# Substitutions in a minibinder against a DUF402 domain-containing protein

The target was a DUF402 domain-containing protein from Streptosporangiaceae.

Target sequence: MTEVRIVYRKYGGALHWNHPGHLLGEDQHGIWVKVPGGTIARKGEGPPVTLKATTIMLFPRDAWWTASFNCPPNKSEVYVDVTTVPEWRDGEVTMLDLDLDVIRMRDGRLILDDEDEFAEHQLLLNYPPSLITQAENTARWLLNAVGQRKEPFGEAHLQWLTKNP

Starting binder sequence: SEQKRQLEALMAKRERKIARFPGSINAQALAQDYLRLLDMRNRLESGAASPAEARRFIDHMARNQ

Backbone model:
């Protein structure tokens, strides 16, 4: 498998979560990447953190989010970060993290997380109004799509799980 | 002090987020952040860190969370 780097940044360019992954392929929903359990992630250049469960990630071509489809024992089934549109260059995918997360738990609960952080960063990082509006619109759309299991948040990831046992 | 209250608020926020998603990658990072916040609070209380140092640390943690 081809190794790629996944690089989130904060608005203004500061390095945020980053880690490797393995390119799986692409379909109508975007580019799919496997992040195996045991993968080492860092927030910025901070201490290493080890992923405990395998995750299949989806990077859409023209949408303001990235999705993680988590394997057990992770209690979140689908974890979607609101971001700028992911951009691919030289084996790296990069996007700005915009704080808001939409999460479906395995028990069915739907969660919108980090609204307080989003409000704080608007001032601290000087988010322009258009960025704020886009992030809010994306989170609202995700709450509906993820909650109702609309594709790609339903079954689209399942084919990619069987591709890499 | 104001910095002590702010450090304790940041610590409490990490605790709540860890409890929400225990064992996740973010929870591990939040636990590491909690220990750093605790260290700064203890140093501020003992006088080993100044209020200005604590302010800069608090600002850094807020910007990178």
């Amino acid at each position: 498998m081809t190794e790629v780097r996944i690089v989130y940044r904060k608005y203004g360019g500061a390095l945020h979560w980053n880690h490797p992954g393995h390119l799986l392929g692409e379909d109508q929903h975007g580019i799919w990447v496997k992040v195996p359990g045991g993968t080492i992630a860092r927030k910025g250049e901070g201490p290493p953190v080890t992923l405990k469960a395998t995750t299949i990630m989806l990077f859409p071509r023209d949408a303001w989010w990235t999705a993680s489809f988590n394997c057990p024992p992770n209690k979140s089934e689908v974890y979607v970060d609101v971001t700028t549109v992911p951009e691919w260059r030289d084996g790296e995918v990069t996007m700005l993290d915009l704080d808001l997360d939409v999460i479906r738990m395995r028990d069915g609960r739907l969660i919108l997380d980090d609204e307080d952080e989003f409000a704080e960063h608007q001032l601290l990082l000087n988010y322009p109004p258009s960025l704020i509006t886009q992030a809010e619109n994306t989170a609202r759309w995700l709450l509906n799509a993820v909650g109702q299991r609309k594709e790609p948040f339903g079954e689209a990831h399942l084919q990619w799980l069987t591709k890499n046992p | 002090s104001e910095q002590k209250r702010q450090l304790e608020a940041l610590m409490a926020k990490r605790e709540r987020k860890i409890a929400r998603f225990p064992g996740s990658i973010n929870a591990q990072a939040l636990a590491q952040d909690y220990l750093r916040l605790l260290d700064m609070r203890n140093r501020l209380e003992s006088g080993a860190a100044s209020p200005a140092e604590a302010r800069r640390f608090i600002d850094h943690m807020a910007r990178n969370q």

All structures and outcomes described here were computed predictions, and none was verified by experiment.

## The target's acidic patch and neighbouring strands

In trial 1, Ala62Arg in binder helix 3 scored above the starting design. Alanine had offered only a backbone hydrogen bond to target His121. Arginine kept it, packed against target Glu120 and Leu124, and replaced binder Lys13 as the salt-bridge partner of Glu120. The longer side chain may have suited this target helix, although the trial did not separate size from charge. The substitution was carried forward into the baseline, the best design at any given point.

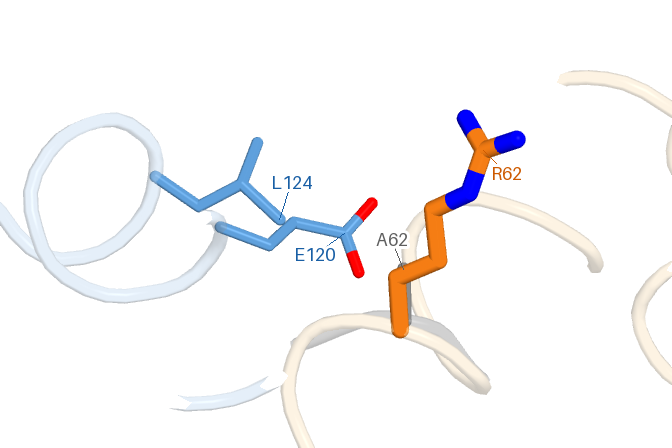
Ala62Arg near target Glu120 and Leu124, with the old side chain in gray, the new one in orange and target residues in blue. Each close-up shows one of several predicted models, with close polar atoms joined by dashes; the description keeps to bonds found in a majority of the models.

Trial 2 made Asn26Gln in helix 2, and the design ranked higher than the baseline. Asparagine had only grazed target Trp17, while glutamine, a methylene longer, brushed Tyr79 as well. Extra reach toward these aromatic rings may have helped, but such faint contacts explained little. Gln26 joined Arg62 in the baseline.

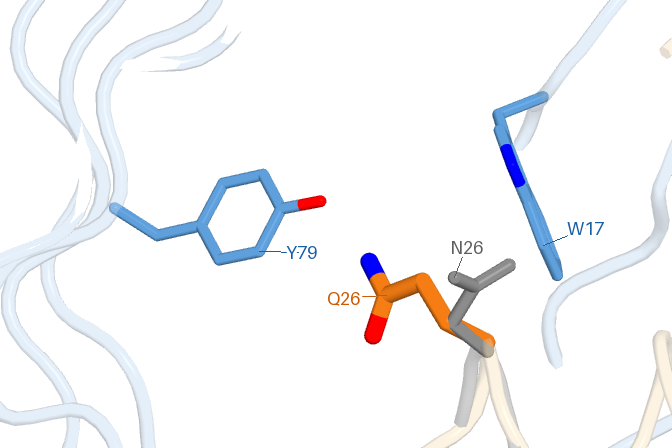
Asn26Gln beside target Trp17 and Tyr79.

Arg20Gln, in helix 1, left the ranking essentially unchanged in trial 3. The neutral amide gave up arginine's salt bridge to target Asp113 and lay only loosely against target Met105 and Ile111. Binder Lys17 gained a bridge to Asp113, which plausibly compensated. The baseline kept Arg20.

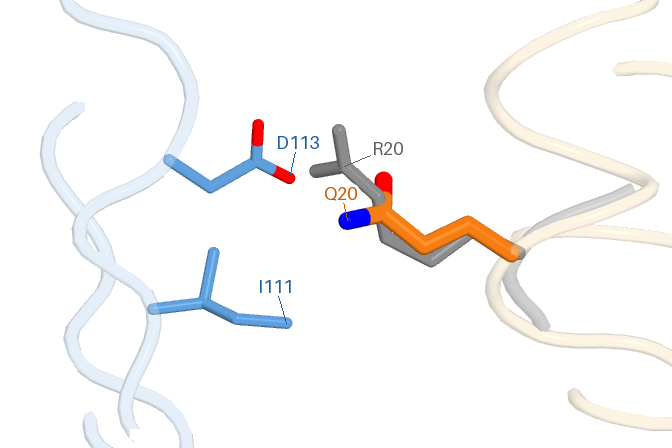
Arg20Gln with target Ile111 and Asp113.

In trial 4, Gln65Arg at the binder's C-terminus was inferior by the score. Glutamine had packed against target Glu117 and hydrogen-bonded to target Glu120 and, through the backbone, Lys10. Arginine kept the packing but traded those bonds for a salt bridge to Glu117, while binder Lys13 lost its own packing and bridge there. The new charge therefore seemed to compete for a partner that was already engaged.

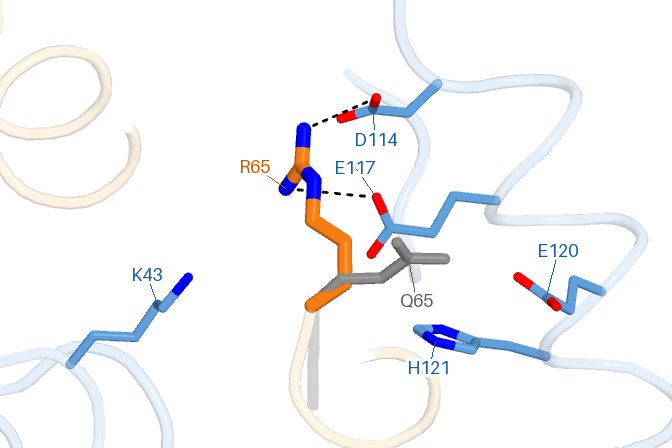
Gln65Arg among target Lys43, Asp114, Glu117, Glu120 and His121.

Asn42Gln in helix 2 scored level with the baseline in trial 5 and was not retained. Neither amide made lasting contact with the target. Binder Gln65 lost its backbone hydrogen bond to target Lys10, which suggested that this bond contributed little.

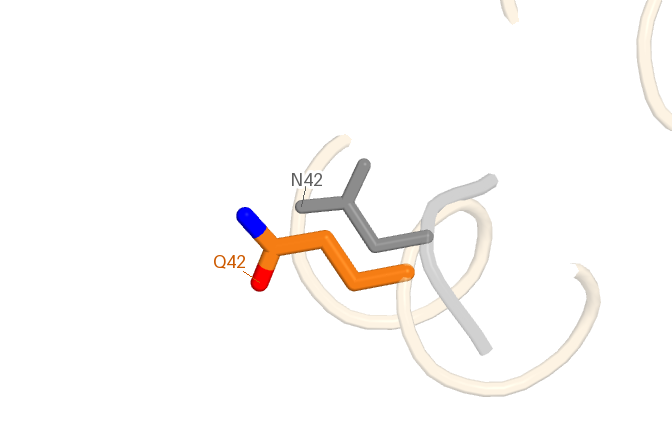
Asn42Gln, with no target residue close enough to be drawn.

## Nonpolar surfaces on the target's strands and helix

Trial 6 introduced Ile25Leu in helix 2, which scored below the baseline. Isoleucine had rested on target Trp17, Val49 and Leu51, whereas leucine reached Ala41 in place of Leu51. Because the side chains are isomers of similar hydrophobicity, the difference probably lay in how their shapes fitted these strands.

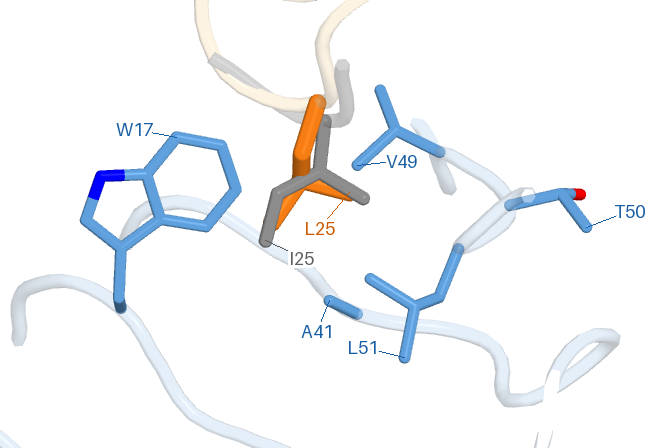
Ile25Leu against target Trp17, Ala41, Val49, Thr50 and Leu51.

With Asp59Pro in helix 3, the design of trial 7 ranked far lower. Aspartate had only skimmed target Leu124, and proline made no persistent contact. Farther along the binder, Arg63 lost its hydrogen bond to the Leu124 backbone, and Gln65 its backbone bond to target Lys10. Proline lacks the amide hydrogen needed within a helix, so it probably disturbed the segment that positioned these residues.

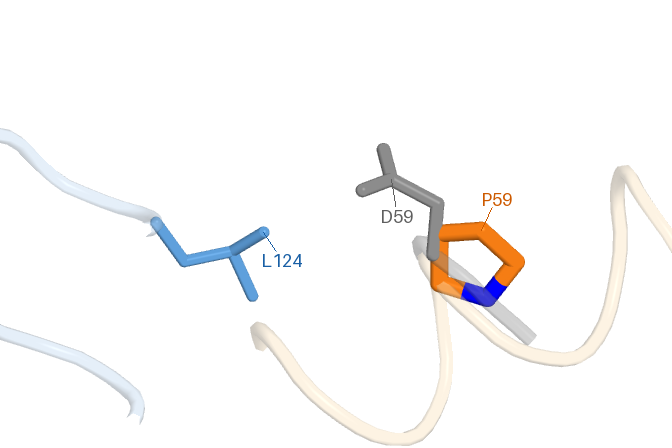
Asp59Pro near target Leu124.

Phe21Arg, in the loop after binder helix 1, ranked lower in trial 8. The phenyl ring had lain against target Ile103 and Met105. Arginine preserved those contacts and added packing with target Tyr79 and a salt bridge to Asp113. These gains may have been outweighed by the cost of drawing a charged group out of water onto a largely nonpolar patch.

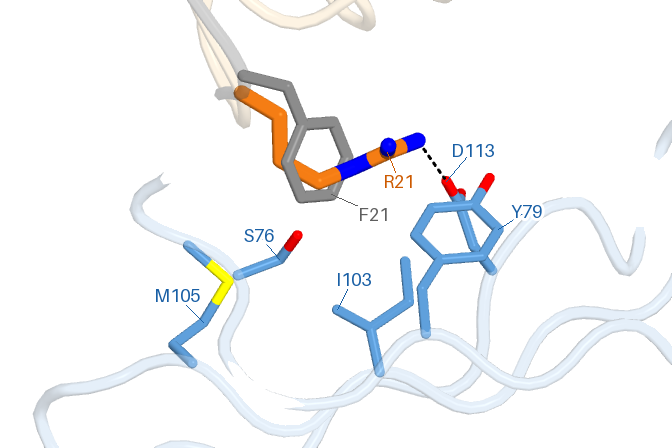
Phe21Arg with target Tyr79, Ile103, Met105 and Asp113.

In trial 9, Arg63Trp in helix 3 scored far below the baseline. Arginine had packed along target Leu124 and Leu125 and hydrogen-bonded to the Leu124 backbone. Tryptophan kept Leu125, reached target Ala14 and made a backbone hydrogen bond to His121, while binder Asn64 gained one to target Lys43. The hold on Leu124 was lost, however, suggesting that a bulky ring could not replace a flexible chain with a hydrogen-bonding tip.

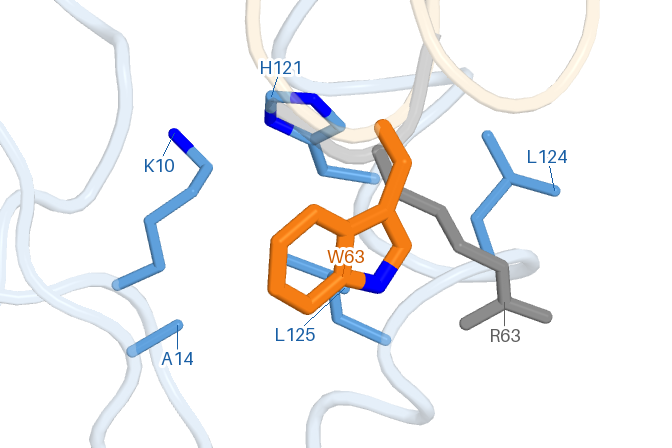
Arg63Trp among target Ala14, His121, Leu124 and Leu125.

Asp59Met made no appreciable difference to the score in trial 10. Methionine, which is well accommodated in helices, turned the marginal contact with target Leu124 into steady packing without evident benefit. This supported the inference that proline had acted through the backbone of helix 3, rather than by removing a charge. Asp59 stayed in the baseline.

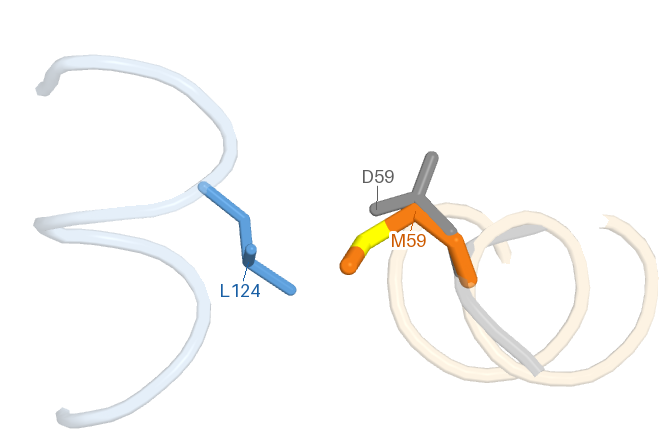
Asp59Met beside target Leu124.

## Binder helix 2 and the end of helix 3

Trial 11 placed Gln32Asp in helix 2, and the variant was inferior by the score. Both side chains packed against target Pro47, so the contacts did not explain the result. A shorter, charged residue may simply have been less suited to lying against the proline ring.

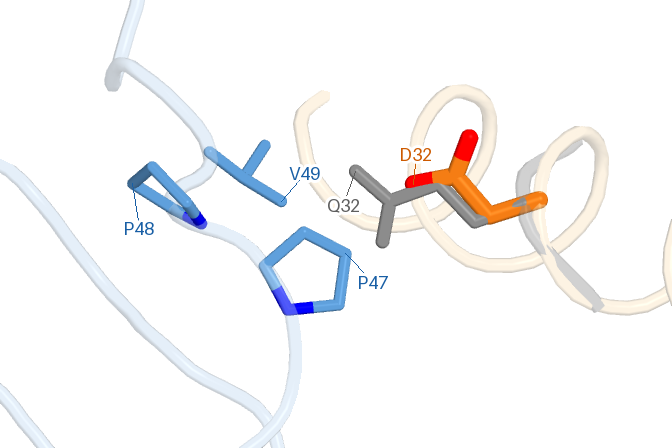
Gln32Asp next to target Pro47, Pro48 and Val49.

Trial 12 placed Leu30Asp in the same helix, and this variant was superior by the score. Neither residue touched the target consistently, but binder Lys17 gained a salt bridge to target Asp113. The effect may thus have been indirect, perhaps through a small adjustment between the binder's helices. Asp30 was carried forward with Gln26 and Arg62.

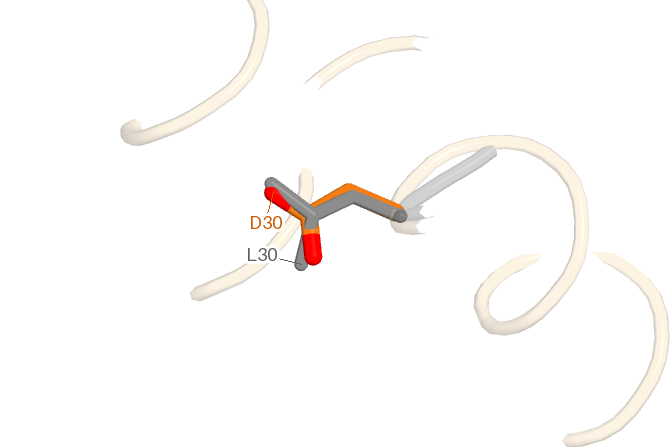
Leu30Asp, with no target residue near enough to be shown.

Arg62Leu in helix 3 ranked alongside the new baseline in trial 13, and arginine was retained. Leucine kept the backbone hydrogen bond to target His121 but lost the packing and salt bridge with Glu120. That bridge was therefore unlikely to be the sole reason for the gain in trial 1. A side chain larger than alanine may have sufficed, although the contacts did not show why.

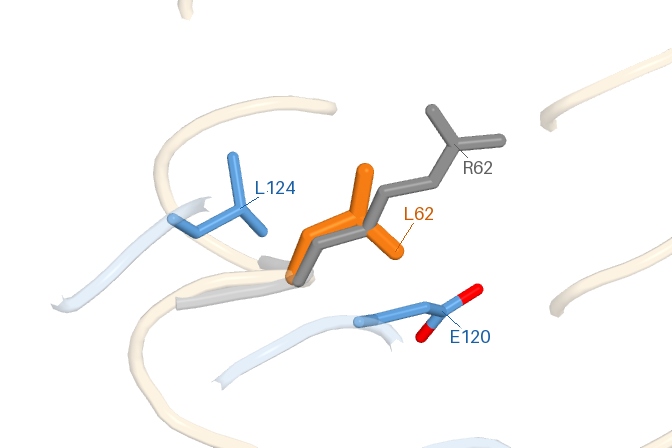
Arg62Leu near target Glu120 and Leu124.

In trial 14, Gln28Tyr in helix 2 was far inferior by the score. Glutamine had packed against target Val49 and hydrogen-bonded to the backbone of Thr50. Tyrosine kept Val49 and reached target Lys52 but lost the bond. Added packing of binder Phe21 with target Ile111, and of binder Arg62 with target Leu124, did not offset the change. The target strand appeared to favor an amide able to pair with its backbone over a large ring.

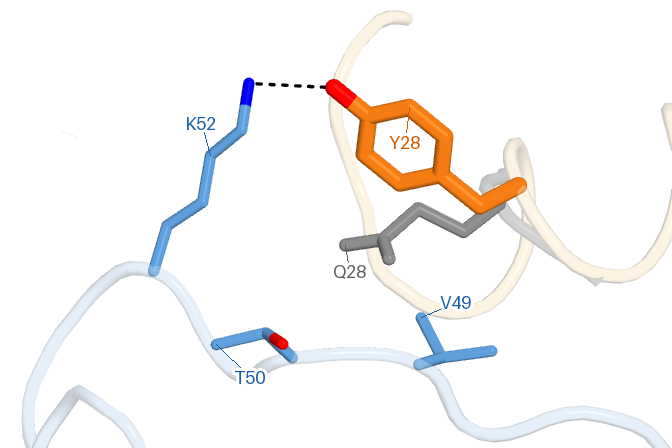
Gln28Tyr along target Val49, Thr50 and Lys52.

Ile25Thr scored below the baseline in trial 15. Threonine shares isoleucine's branching and stayed against target Val49 and Leu51, but it no longer reached Trp17. The smaller, more polar side chain probably covered this hydrophobic surface less well.

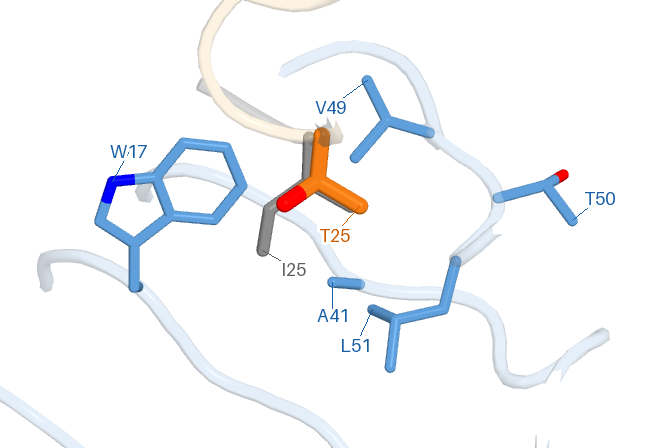
Ile25Thr facing target Trp17, Val49 and Leu51.

At the same position, Ile25Met scored about even with the baseline in trial 16 and was not adopted. Methionine held target Trp17 and Val49 while giving up Leu51, so loss of Leu51 alone could not account for the leucine result. The flexible, unbranched chain may have settled onto the surface more easily than leucine did.

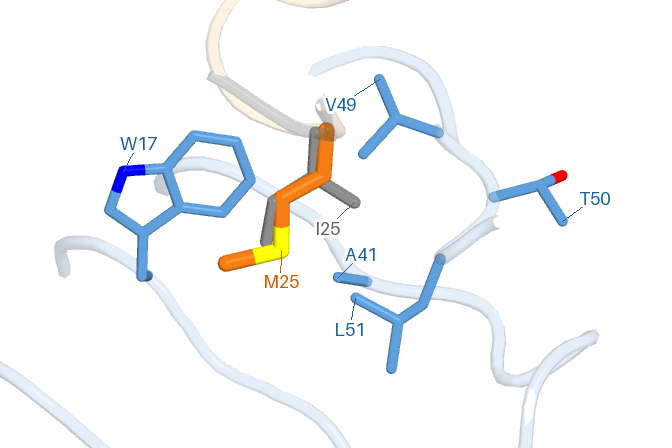
Ile25Met facing target Trp17, Val49 and Leu51.

## The binder's C-terminus and the residues flanking Phe21

Gln65Asn, at the C-terminus, ranked neither clearly higher nor lower in trial 17. Asparagine preserved the backbone hydrogen bond to target Lys10 and the packing with Glu117, and added a hydrogen bond to that glutamate. Unlike arginine, either neutral amide seemed compatible with binder Lys13 at this site. Gln65 remained.

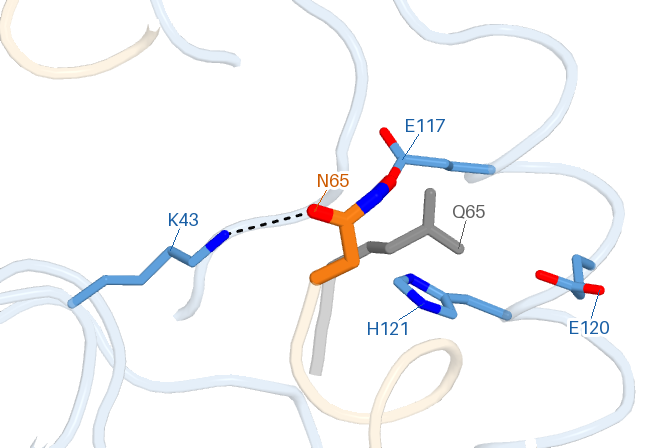
Gln65Asn among target Lys43, Glu117, Glu120 and His121.

In trial 18, Gln26Met in helix 2 was comparable to the baseline by the score. Glutamine's glancing contacts with target Trp17 and Tyr79 gave way to firmer packing against Tyr79, which binder Phe21 now also reached. Together with trial 2, this suggested that length mattered more here than polarity. The baseline kept Gln26.

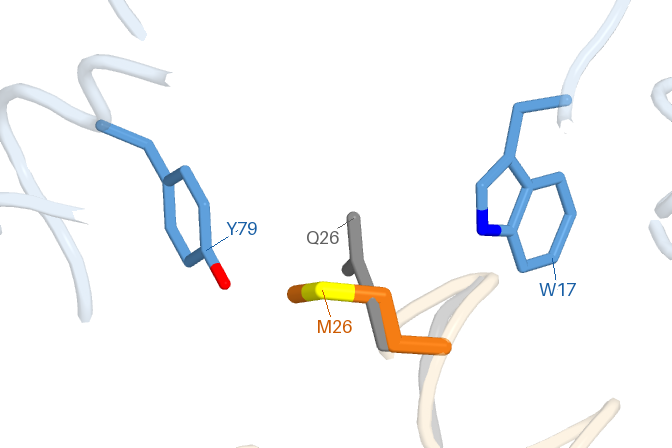
Gln26Met beside target Trp17 and Tyr79.

Arg20Phe in helix 1 scored on a par with the baseline in trial 19 and was not kept. Phenylalanine maintained the packing with target Ile111 but lost the salt bridge to Asp113, while binder Gln26 gained packing with target Tyr79. As in trial 3, the charge appeared dispensable, perhaps because binder Lys17 also paired with Asp113.

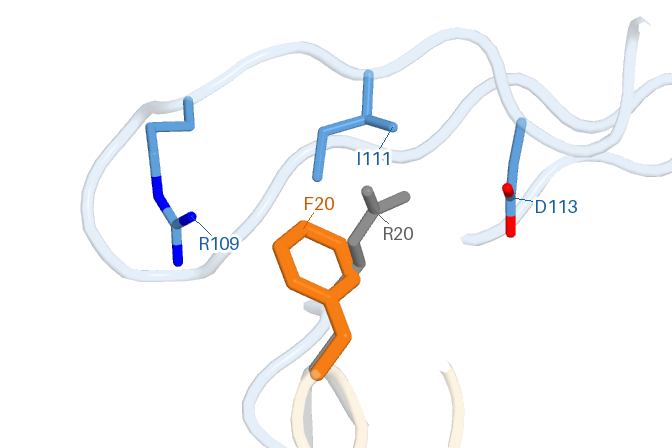
Arg20Phe with target Arg109, Ile111 and Asp113.

## The interface as a whole

The best design was that of trial 12, carrying Asn26Gln + Leu30Asp + Ala62Arg. It ranked far higher than the starting design, and its interface was predicted with confidence.

Final binder sequence: SEQKRQLEALMAKRERKIARFPGSIQAQADAQDYLRLLDMRNRLESGAASPAEARRFIDHMRRNQ

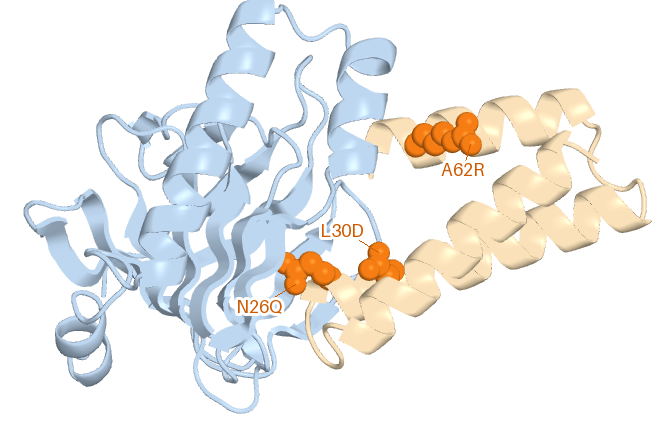
The final complex, with the target in pale blue, the binder in pale orange and the side chains that differ from the start as orange spheres.

On the target's strands, the predictions favored hydrophobic binder residues: Phe21 against target Ile103 and Met105, and isoleucine or methionine at position 25 against target Trp17 and Val49. Nearby, they favored binder Gln28 on the backbone of target Thr50 and Gln32 beside target Pro47 and Pro48. Glutamine or methionine suited binder position 26, and aspartate was preferred to leucine at position 30, outside the direct interface.

Along the target's helix, the predictions favored binder Arg63 against target Leu124 and Leu125, arginine or leucine at position 62, and a neutral amide at position 65. Binder Lys13 and Lys17 paired with the acidic residues between target Asp113 and Glu117, binder Asp33 with target Lys43, and binder Ala29 packed against target Trp17, though none of these was varied. Binder positions 20 and 42 tolerated the substitutions tried.

The predictions argued against proline at binder position 59, tyrosine at 28 and tryptophan at 63 most strongly, and also against arginine at 21 or 65, leucine or threonine at 25, and aspartate at 32. Overall, they appeared to reward well-fitted nonpolar side chains, intact helices and the hydrogen bonds to the backbone of target Thr50 and Leu124 more reliably than added salt bridges.